Engineer: The target is a DUF3060 domain-containing protein from Hymenobacter gummosus.

Target sequence: MTDEGNSSVVSAQDGEGIYITGNNSVQTRKVDGQDIQIAGDANQATFTGKAKEFYIIGNTNVVTLENVESIQVTGDNNVVTWRGPTPTINNLGTNNRIAQAK

Starting minibinder sequence: GRYYFRLKWKDKNGVKGWVAFIVPVEEPMTEEDLDYYENYALRVALERNADPSTMSFVAMSDDGVVRLRSSEELIEVLNQ

Backbone model:
Amino acid sequence: MTDEGNSSVVSAQDGEGIYITGNNSVQTRKVDGQDIQIAGDANQATFTGKAKEFYIIGNTNVVTLENVESIQVTGDNNVVTWRGPTPTINNLGTNNRIAQAK
Amino acid sequence: GRYYFRLKWKDKNGVKGWVAFIVPVEEPMTEEDLDYYENYALRVALERNADPSTMSFVAMSDDGVVRLRSSEELIEVLNQ
């Protein structure tokens, strides 16, 4: 689904990963071993299940991950919260908060 | 609009690397534009000792994925 006036989310995948682009979207998605990439701004996403590599390219996104191997953030003012074991964290932007959930 | 690029790889020791960036545009990119940024990303990866067999590239616009390259496709690009 594409939407130019409101948020739109485009998920594409072959077998290698989940690619989400859009702005101002809200979603919850169950994953099982996939890489995840969010490109865009102001998205709110919750991923249940086990994610592999997680990437944000964009600003002001708020993401919750139940389980993830690694987190890579490019962009600013993002909030990423994980549960479970501590992932590898690479923060290449500013004012990002990447922390374990309670 | 904006275009979002990401190339990921592993080096010879299996250490993960990646480069990602955003390019704002007023008009949709041509294939030549996409090639330019793809080659830029490849150059960065190779300077950081990327193993070409591990590379994966994606370009996205606000409307979705506009280019996906497997390692085999990227190796073909490098051999040109």
């Amino acid at each position: 689904m594409t939407d130019e006036g409101n948020s739109s989310v485009v998920s594409a995948q072959d077998g290698e990963g989940i690619y989400i682009t859009g702005n101002n979207s809200v979603q919850t998605r169950k994953v099982d071993g996939q890489d995840i990439q969010i490109a865009g701004d102001a998205n709110q996403a919750t991923f249940t299940g086990k994610a592999k590599e997680f990437y944000i390219i964009g600003n002001t996104n708020v993401v919750t991950l139940e389980n993830v191997e690694s987190i890579q953030v490019t962009g600013d003012n993002n909030v990423v919260t994980w549960r479970g074991p501590t992932p590898t964290i690479n923060n290449l932007g500013t004012n990002n908060r990447i922390a374990q959930a309670k | 609009g904006r275009y979002y690029f990401r190339l990921k790889w592993k080096d010879k020791n299996g250490v993960k690397g990646w480069v990602a960036f955003i390019v704002p545009v007023e008009e949709p990119m041509t294939e030549e534009d996409l090639d330019y940024y793809e080659n830029y990303a490849l150059r960065v990866a190779l300077e950081r000792n990327a193993d070409p067999s591990t590379m994966s590239f994606v370009a996205m616009s606000d409307d979705g994925v506009v280019r996906l390259r497997s390692s085999e496709e990227l190796i073909e690009v490098l051999n040109q």

Analyst: The structures and binding effects here, however plausible, are all computed rather than measured.

Engineer: In the binder, R2 on strand 1 forms a salt bridge with target D41, while A20 and I22 on strand 2 rest against target I57. Should we expect R2L+A20Y+I22S to improve it?

Analyst: No, expect a steep decline, with no reliable binding pose. Losing a charge pair, enlarging a small contact residue and shrinking a hydrophobic one could each contribute. The starting design remains our reference, the best so far.

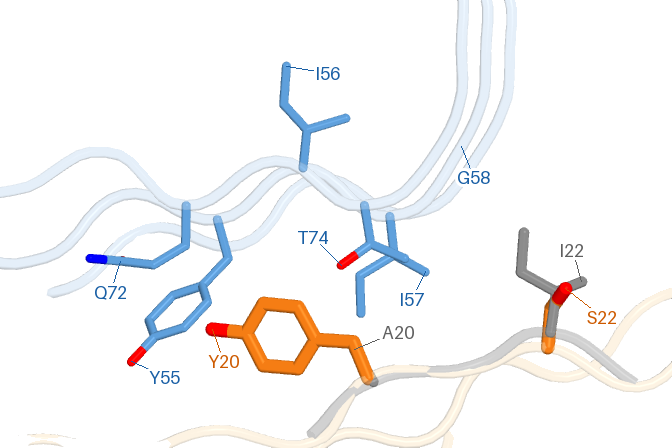
A20Y and I22S overlaid on the reference pose near target Y55, I57 and T74, with old side chains gray, new ones orange and target residues blue. Here and below, any dashes link polar atoms that lie close in one sampled model; the description keeps to bonds found in a majority of the models.

Engineer: Binder E27 sits in a loop, with no lasting target contact. Is E27R predicted to bind more strongly?

Analyst: No, it appears comparable, so we leave it out. Arginine makes no lasting contact either, which probably explains why reversing the charge matters little.

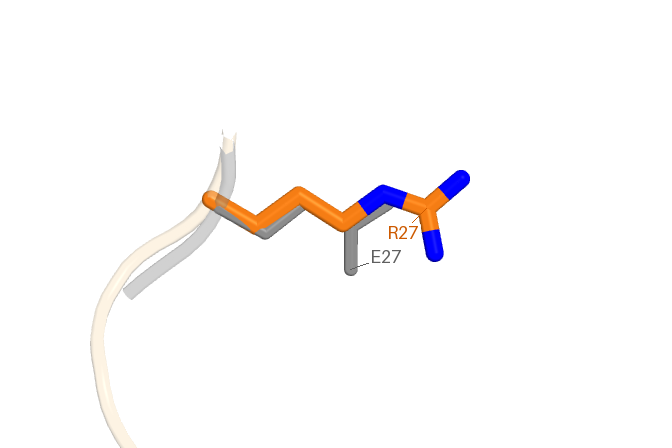
E27R, with no target residue close enough to draw.

Engineer: Binder loop residue D62 grazes target S8, T21 and N23. Is D62N likely to hurt the interaction?

Analyst: No, it probably stays the same, and so does the reference. Asparagine only brushes target T21, G22 and N23, so the charge seems dispensable.

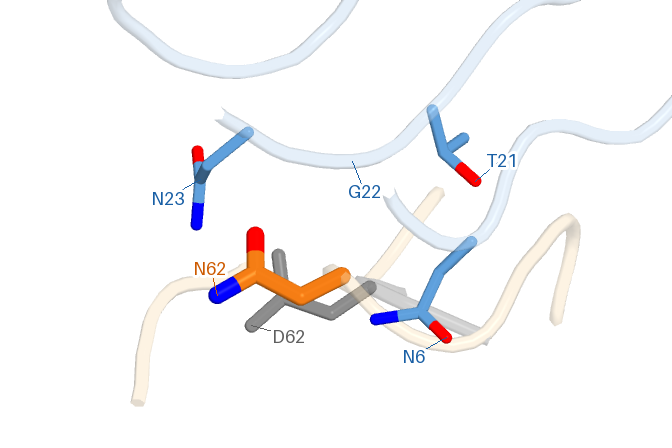
D62N beside target T21, G22 and N23.

Engineer: Binder G64, on strand 4, lightly touches target V10 and T21. Would G64N be an improvement?

Analyst: Yes, improvement is expected, and this becomes the reference. Asparagine merely skims target T21, so the contacts don't explain the gain.

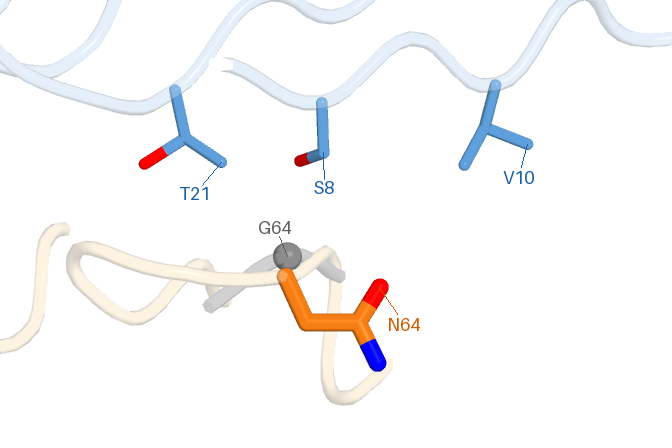
G64N near target S8, V10 and T21.

Engineer: Binder L68, also on strand 4, lies against target Y19. Does the prediction show stronger binding for L68Y?

Analyst: No, it appears much weaker, without a dependable pose. The larger, rigid ring may not fit where leucine meets the target's tyrosine. We keep leucine.

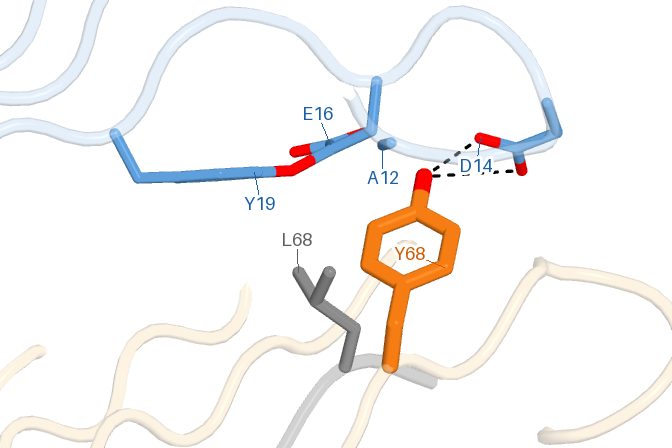
L68Y near target D14, E16 and Y19.

Engineer: Binder W18, on strand 2, covers target Y55, Q72, T74, N90 and L92. Loop residue D63 grazes target T21, and L68 meets target Y19. Is W18F+D63E+L68E likely to hurt?

Analyst: Yes, it likely does, so the reference stands. No convincing pose emerges. Placing a charge at the hydrophobic contact with target Y19 is a plausible cause, though the three effects can't be separated.

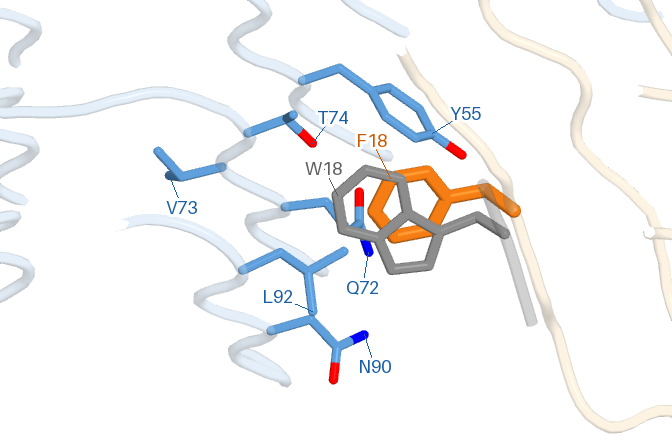
W18F among target Y55, Q72, T74, N90 and L92.

Engineer: Binder A20 now nestles against target I57 and T74. Should we expect a gain from A20Y alone?

Analyst: No, expect a large decline, and an uncertain pose. We keep alanine, since there seems to be no room for a ring. This substitution could by itself account for the first design's result.

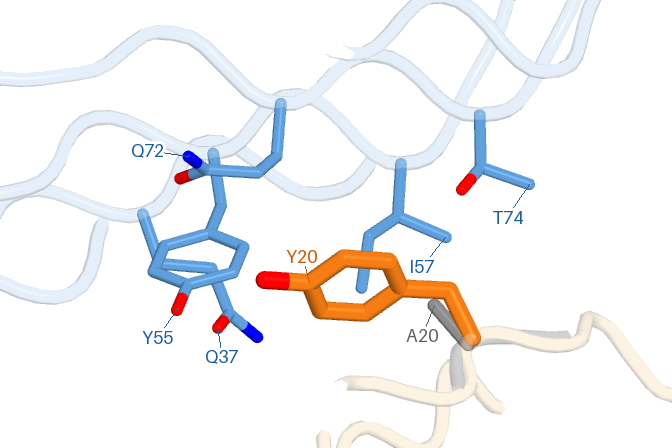
A20Y overlaid on the reference pose near target Y55, I57 and T74.

Engineer: Binder R6, on strand 1, hydrogen bonds to target Q37 and lies across Q37, Y55 and I57. W18 covers the patch from target Y55 to L92. Is R6L+W18F predicted to bind more strongly?

Analyst: Yes, it appears to, and both carry forward. Leucine gives up the hydrogen bond but touches the same three residues, and phenylalanine keeps all of tryptophan's partners except target T74. Binder K8 also loses its salt bridge to target E53. Compact nonpolar side chains may suit the surface around target Y55, but neither substitution earns the credit alone.

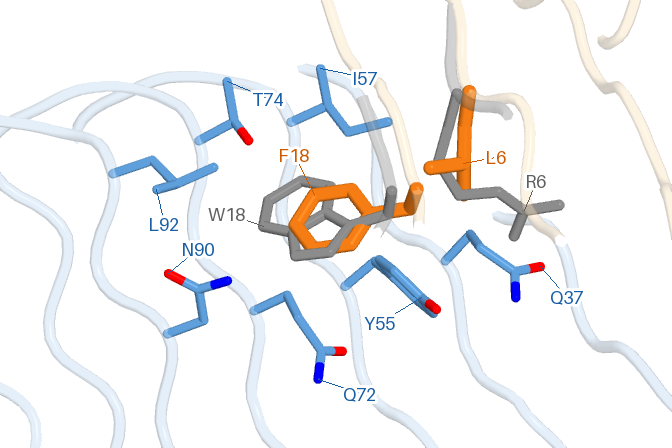
R6L and W18F near target Q37, Y55, I57 and L92.

Engineer: Binder R2 pairs with target D41, binder loop residue S53 has no stable contact, and D62 now shares a backbone hydrogen bond with target G22. Would R2A+S53E+D62S likely weaken the interaction?

Analyst: No, it should actually help, giving a new reference. The salt bridge disappears, so it seems inessential. Binder E53 finds no partner, and S62 keeps the backbone bond. Binder Y4 adds a contact with target G58, M60 regains target Y19, and N64 replaces S61 in bonding to target T21. A subtle resettling may explain the gain.

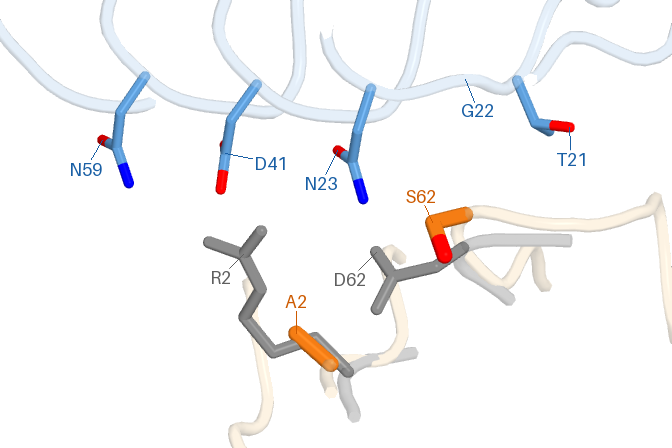
R2A and D62S near target G22, N23 and D41.

Engineer: Binder K8, on strand 1, forms a salt bridge with target D35 and leans on target Y55. D63 skims target N6, S8 and T21, and L68 meets target Y19. Should K8H+D63L+L68R improve things?

Analyst: No, expect a sharp decline, with no trustworthy pose, and we keep none of them. Histidine is shorter than lysine and mostly neutral, while arginine puts a charge at a hydrophobic contact. Either could be responsible, and D63L may contribute.

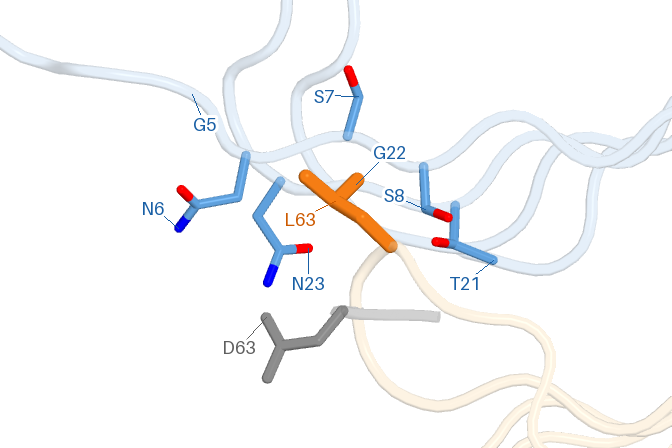
D63L overlaid on the reference pose near target N6, S8 and T21.

Engineer: Binder S56, on strand 3, and S70, in a loop, make no persistent target contacts. Is S56N+S70N predicted to bind more tightly?

Analyst: No, it appears comparable, so the reference is unchanged. N56 gains a hydrogen bond to target Y19, but binder M60 loses touch with that tyrosine, perhaps offsetting it. N70 still has no steady partner.

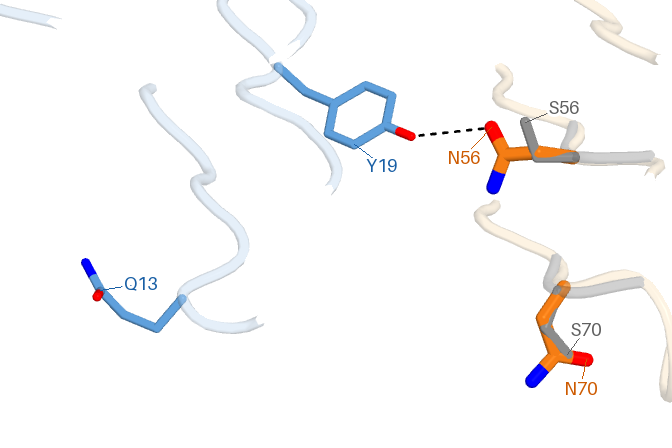
S56N and S70N, with target Q13 and Y19.

Engineer: Back to binder K8, which holds target D35 and Y55. Is K8N alone likely to hurt?

Analyst: Yes, it likely hurts badly, and the pose becomes unreliable. Lysine stays. Like histidine, asparagine lacks its reach and firm positive charge, which suggests that both may matter for pairing with the aspartate while lying along the ring.

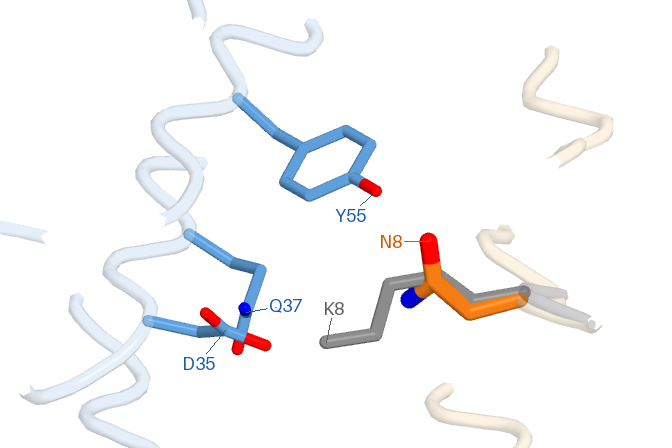
K8N overlaid on the reference pose near target D35, Q37 and Y55.

Engineer: Binder F18 contacts target Y55, Q72, N90 and L92, whereas S70 has no regular partner. Should we expect improvement from F18M+S70A?

Analyst: No, expect a large decline, so we drop both. Methionine keeps target Y55 and L92 but loses Q72 and N90, and A70 makes no steady contact. Losing the broad aromatic face is the likelier cause, although it isn't isolated.

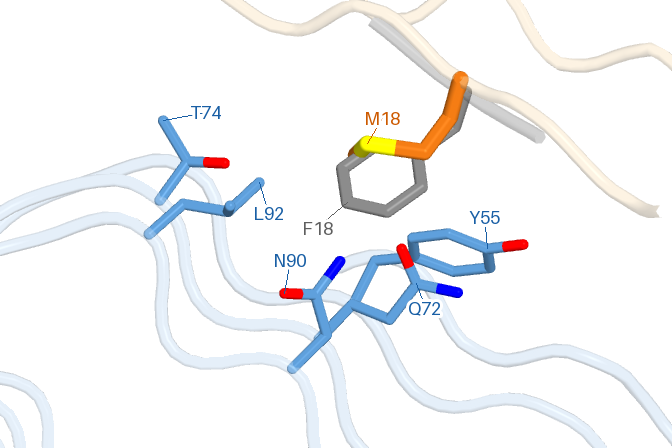
F18M among target Y55, Q72, N90 and L92.

Engineer: Binder S62 has a backbone bond to target G22, while E27 and S70 remain without steady contacts. Is E27R+S62V+S70N predicted to bind more strongly?

Analyst: Yes, it appears stronger, and all three enter the reference. V62 sits against target G22 and N23 and makes a backbone hydrogen bond with target T21, whose bond to binder N64 is lost. R27 and N70 find no partners, so valine's added packing is a plausible explanation, though it isn't tested alone.

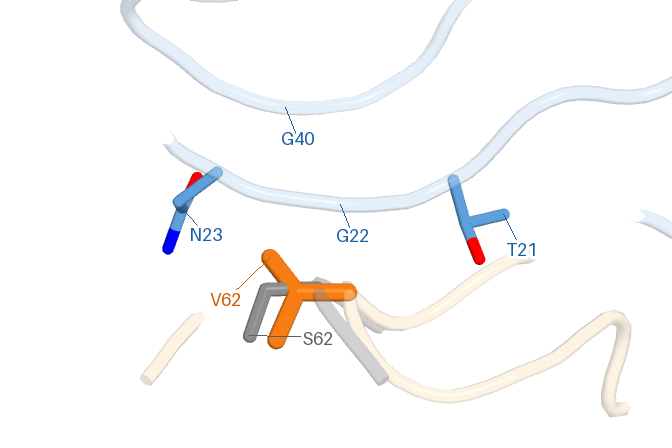
S62V beside target T21, G22 and N23.

Engineer: Binder Y4, on strand 1, covers target A39, G40 and I57. K16, on strand 2, forms a salt bridge with target E53, and M60, on strand 3, touches target T21 and A39. Is Y4W+K16I+M60L likely to do harm?

Analyst: Yes, probably a great deal, with no credible pose, so the reference holds. A bulkier ring, a lost charge pair and a branched replacement for flexible methionine are all suspects.

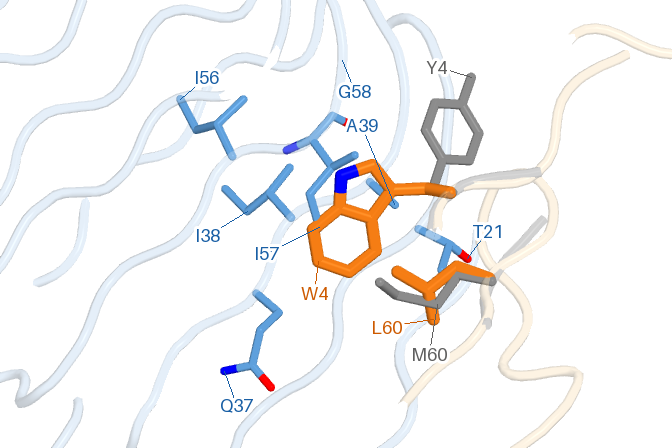
Y4W and M60L overlaid on the reference pose near target T21, A39 and I57.

Engineer: Binder V62 rests on target G22 and N23 and bonds to T21 through the backbone. Would V62R improve the design?

Analyst: No, expect a decline, and valine stays. Arginine keeps the T21 bond and N23 contact, trades packing on G22 for a backbone bond, and adds a salt bridge to target D41. Extra polar contacts may not repay the cost of ordering and dehydrating a long charged side chain.

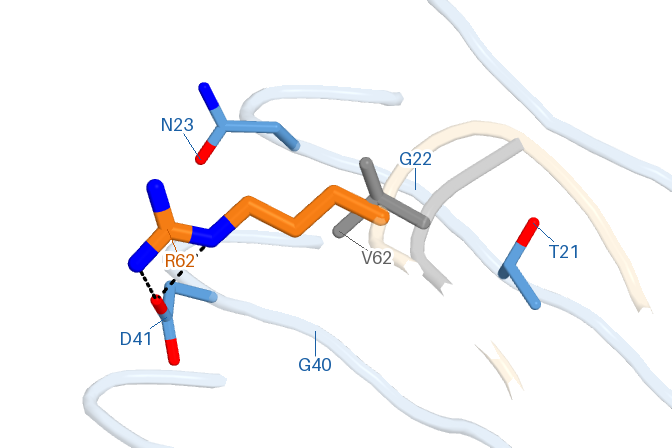
V62R near target T21, G22, N23 and D41.

Engineer: On binder strand 3, V58 touches target Y19, and M60 lies against target T21 and A39. Is V58I+M60Q predicted to strengthen binding?

Analyst: No, it appears far weaker, with no well-defined pose, and neither is kept. Isoleucine may crowd the tyrosine, or polar glutamine may suit the alanine contact poorly.

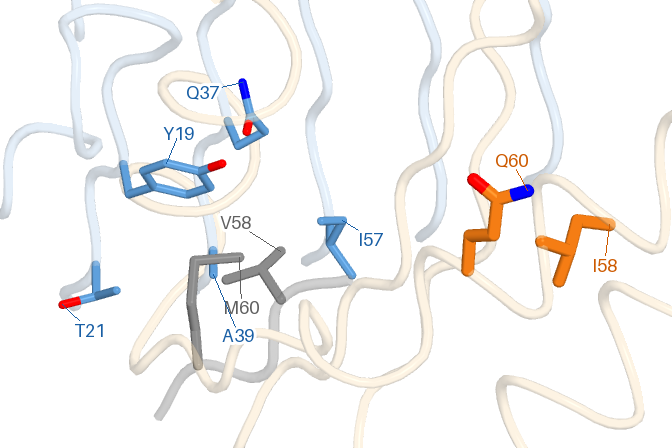
V58I and M60Q overlaid on the reference pose near target Y19, T21 and A39.

Engineer: Which design is best overall?

Analyst: The one carrying R2A+R6L+W18F+E27R+S53E+D62V+G64N+S70N relative to the start. It is predicted to bind far better, with a confidently modelled interface.

Final sequence: GAYYFLLKWKDKNGVKGFVAFIVPVERPMTEEDLDYYENYALRVALERNADPETMSFVAMSVDNVVRLRNSEELIEVLNQ

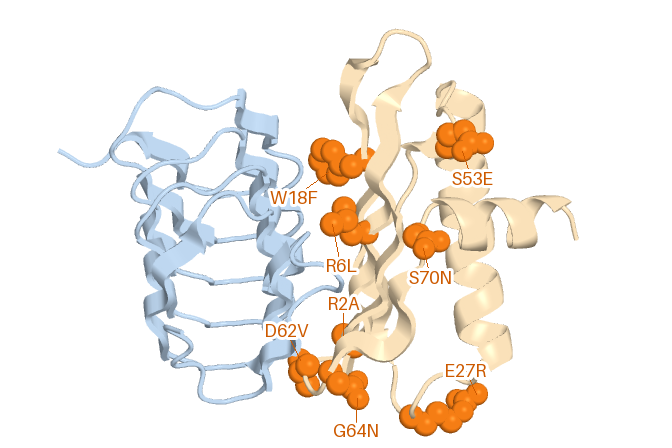
The final complex, with the target pale blue, the binder pale orange and side chains that differ from the start as orange spheres.

Engineer: What does this target want from a binder?

Analyst: The predictions favor closely fitted, mostly nonpolar side chains across its strands. Binder Y4, L6 and I22 gather around target I57, an aromatic F18 spans target Y55 to L92, and a small A20 fits against target T74. Binder V58 and L68 meet target Y19, M60 covers target T21 and A39, and compact V62 sits on target G22 and N23. Asparagine is preferred to glycine at binder position 64, for unclear reasons.

Binder lysines at 8 and 16 pair with target D35 and E53, with the clearer evidence for K8. A salt bridge to target D41 appears unnecessary. The predictions argue against tyrosine at binder position 20 or 68, shortening K8 and putting arginine at 62. Less certainly, because they come with other substitutions, they disfavor a charge at 68, losing the ring at 18 and replacing M60.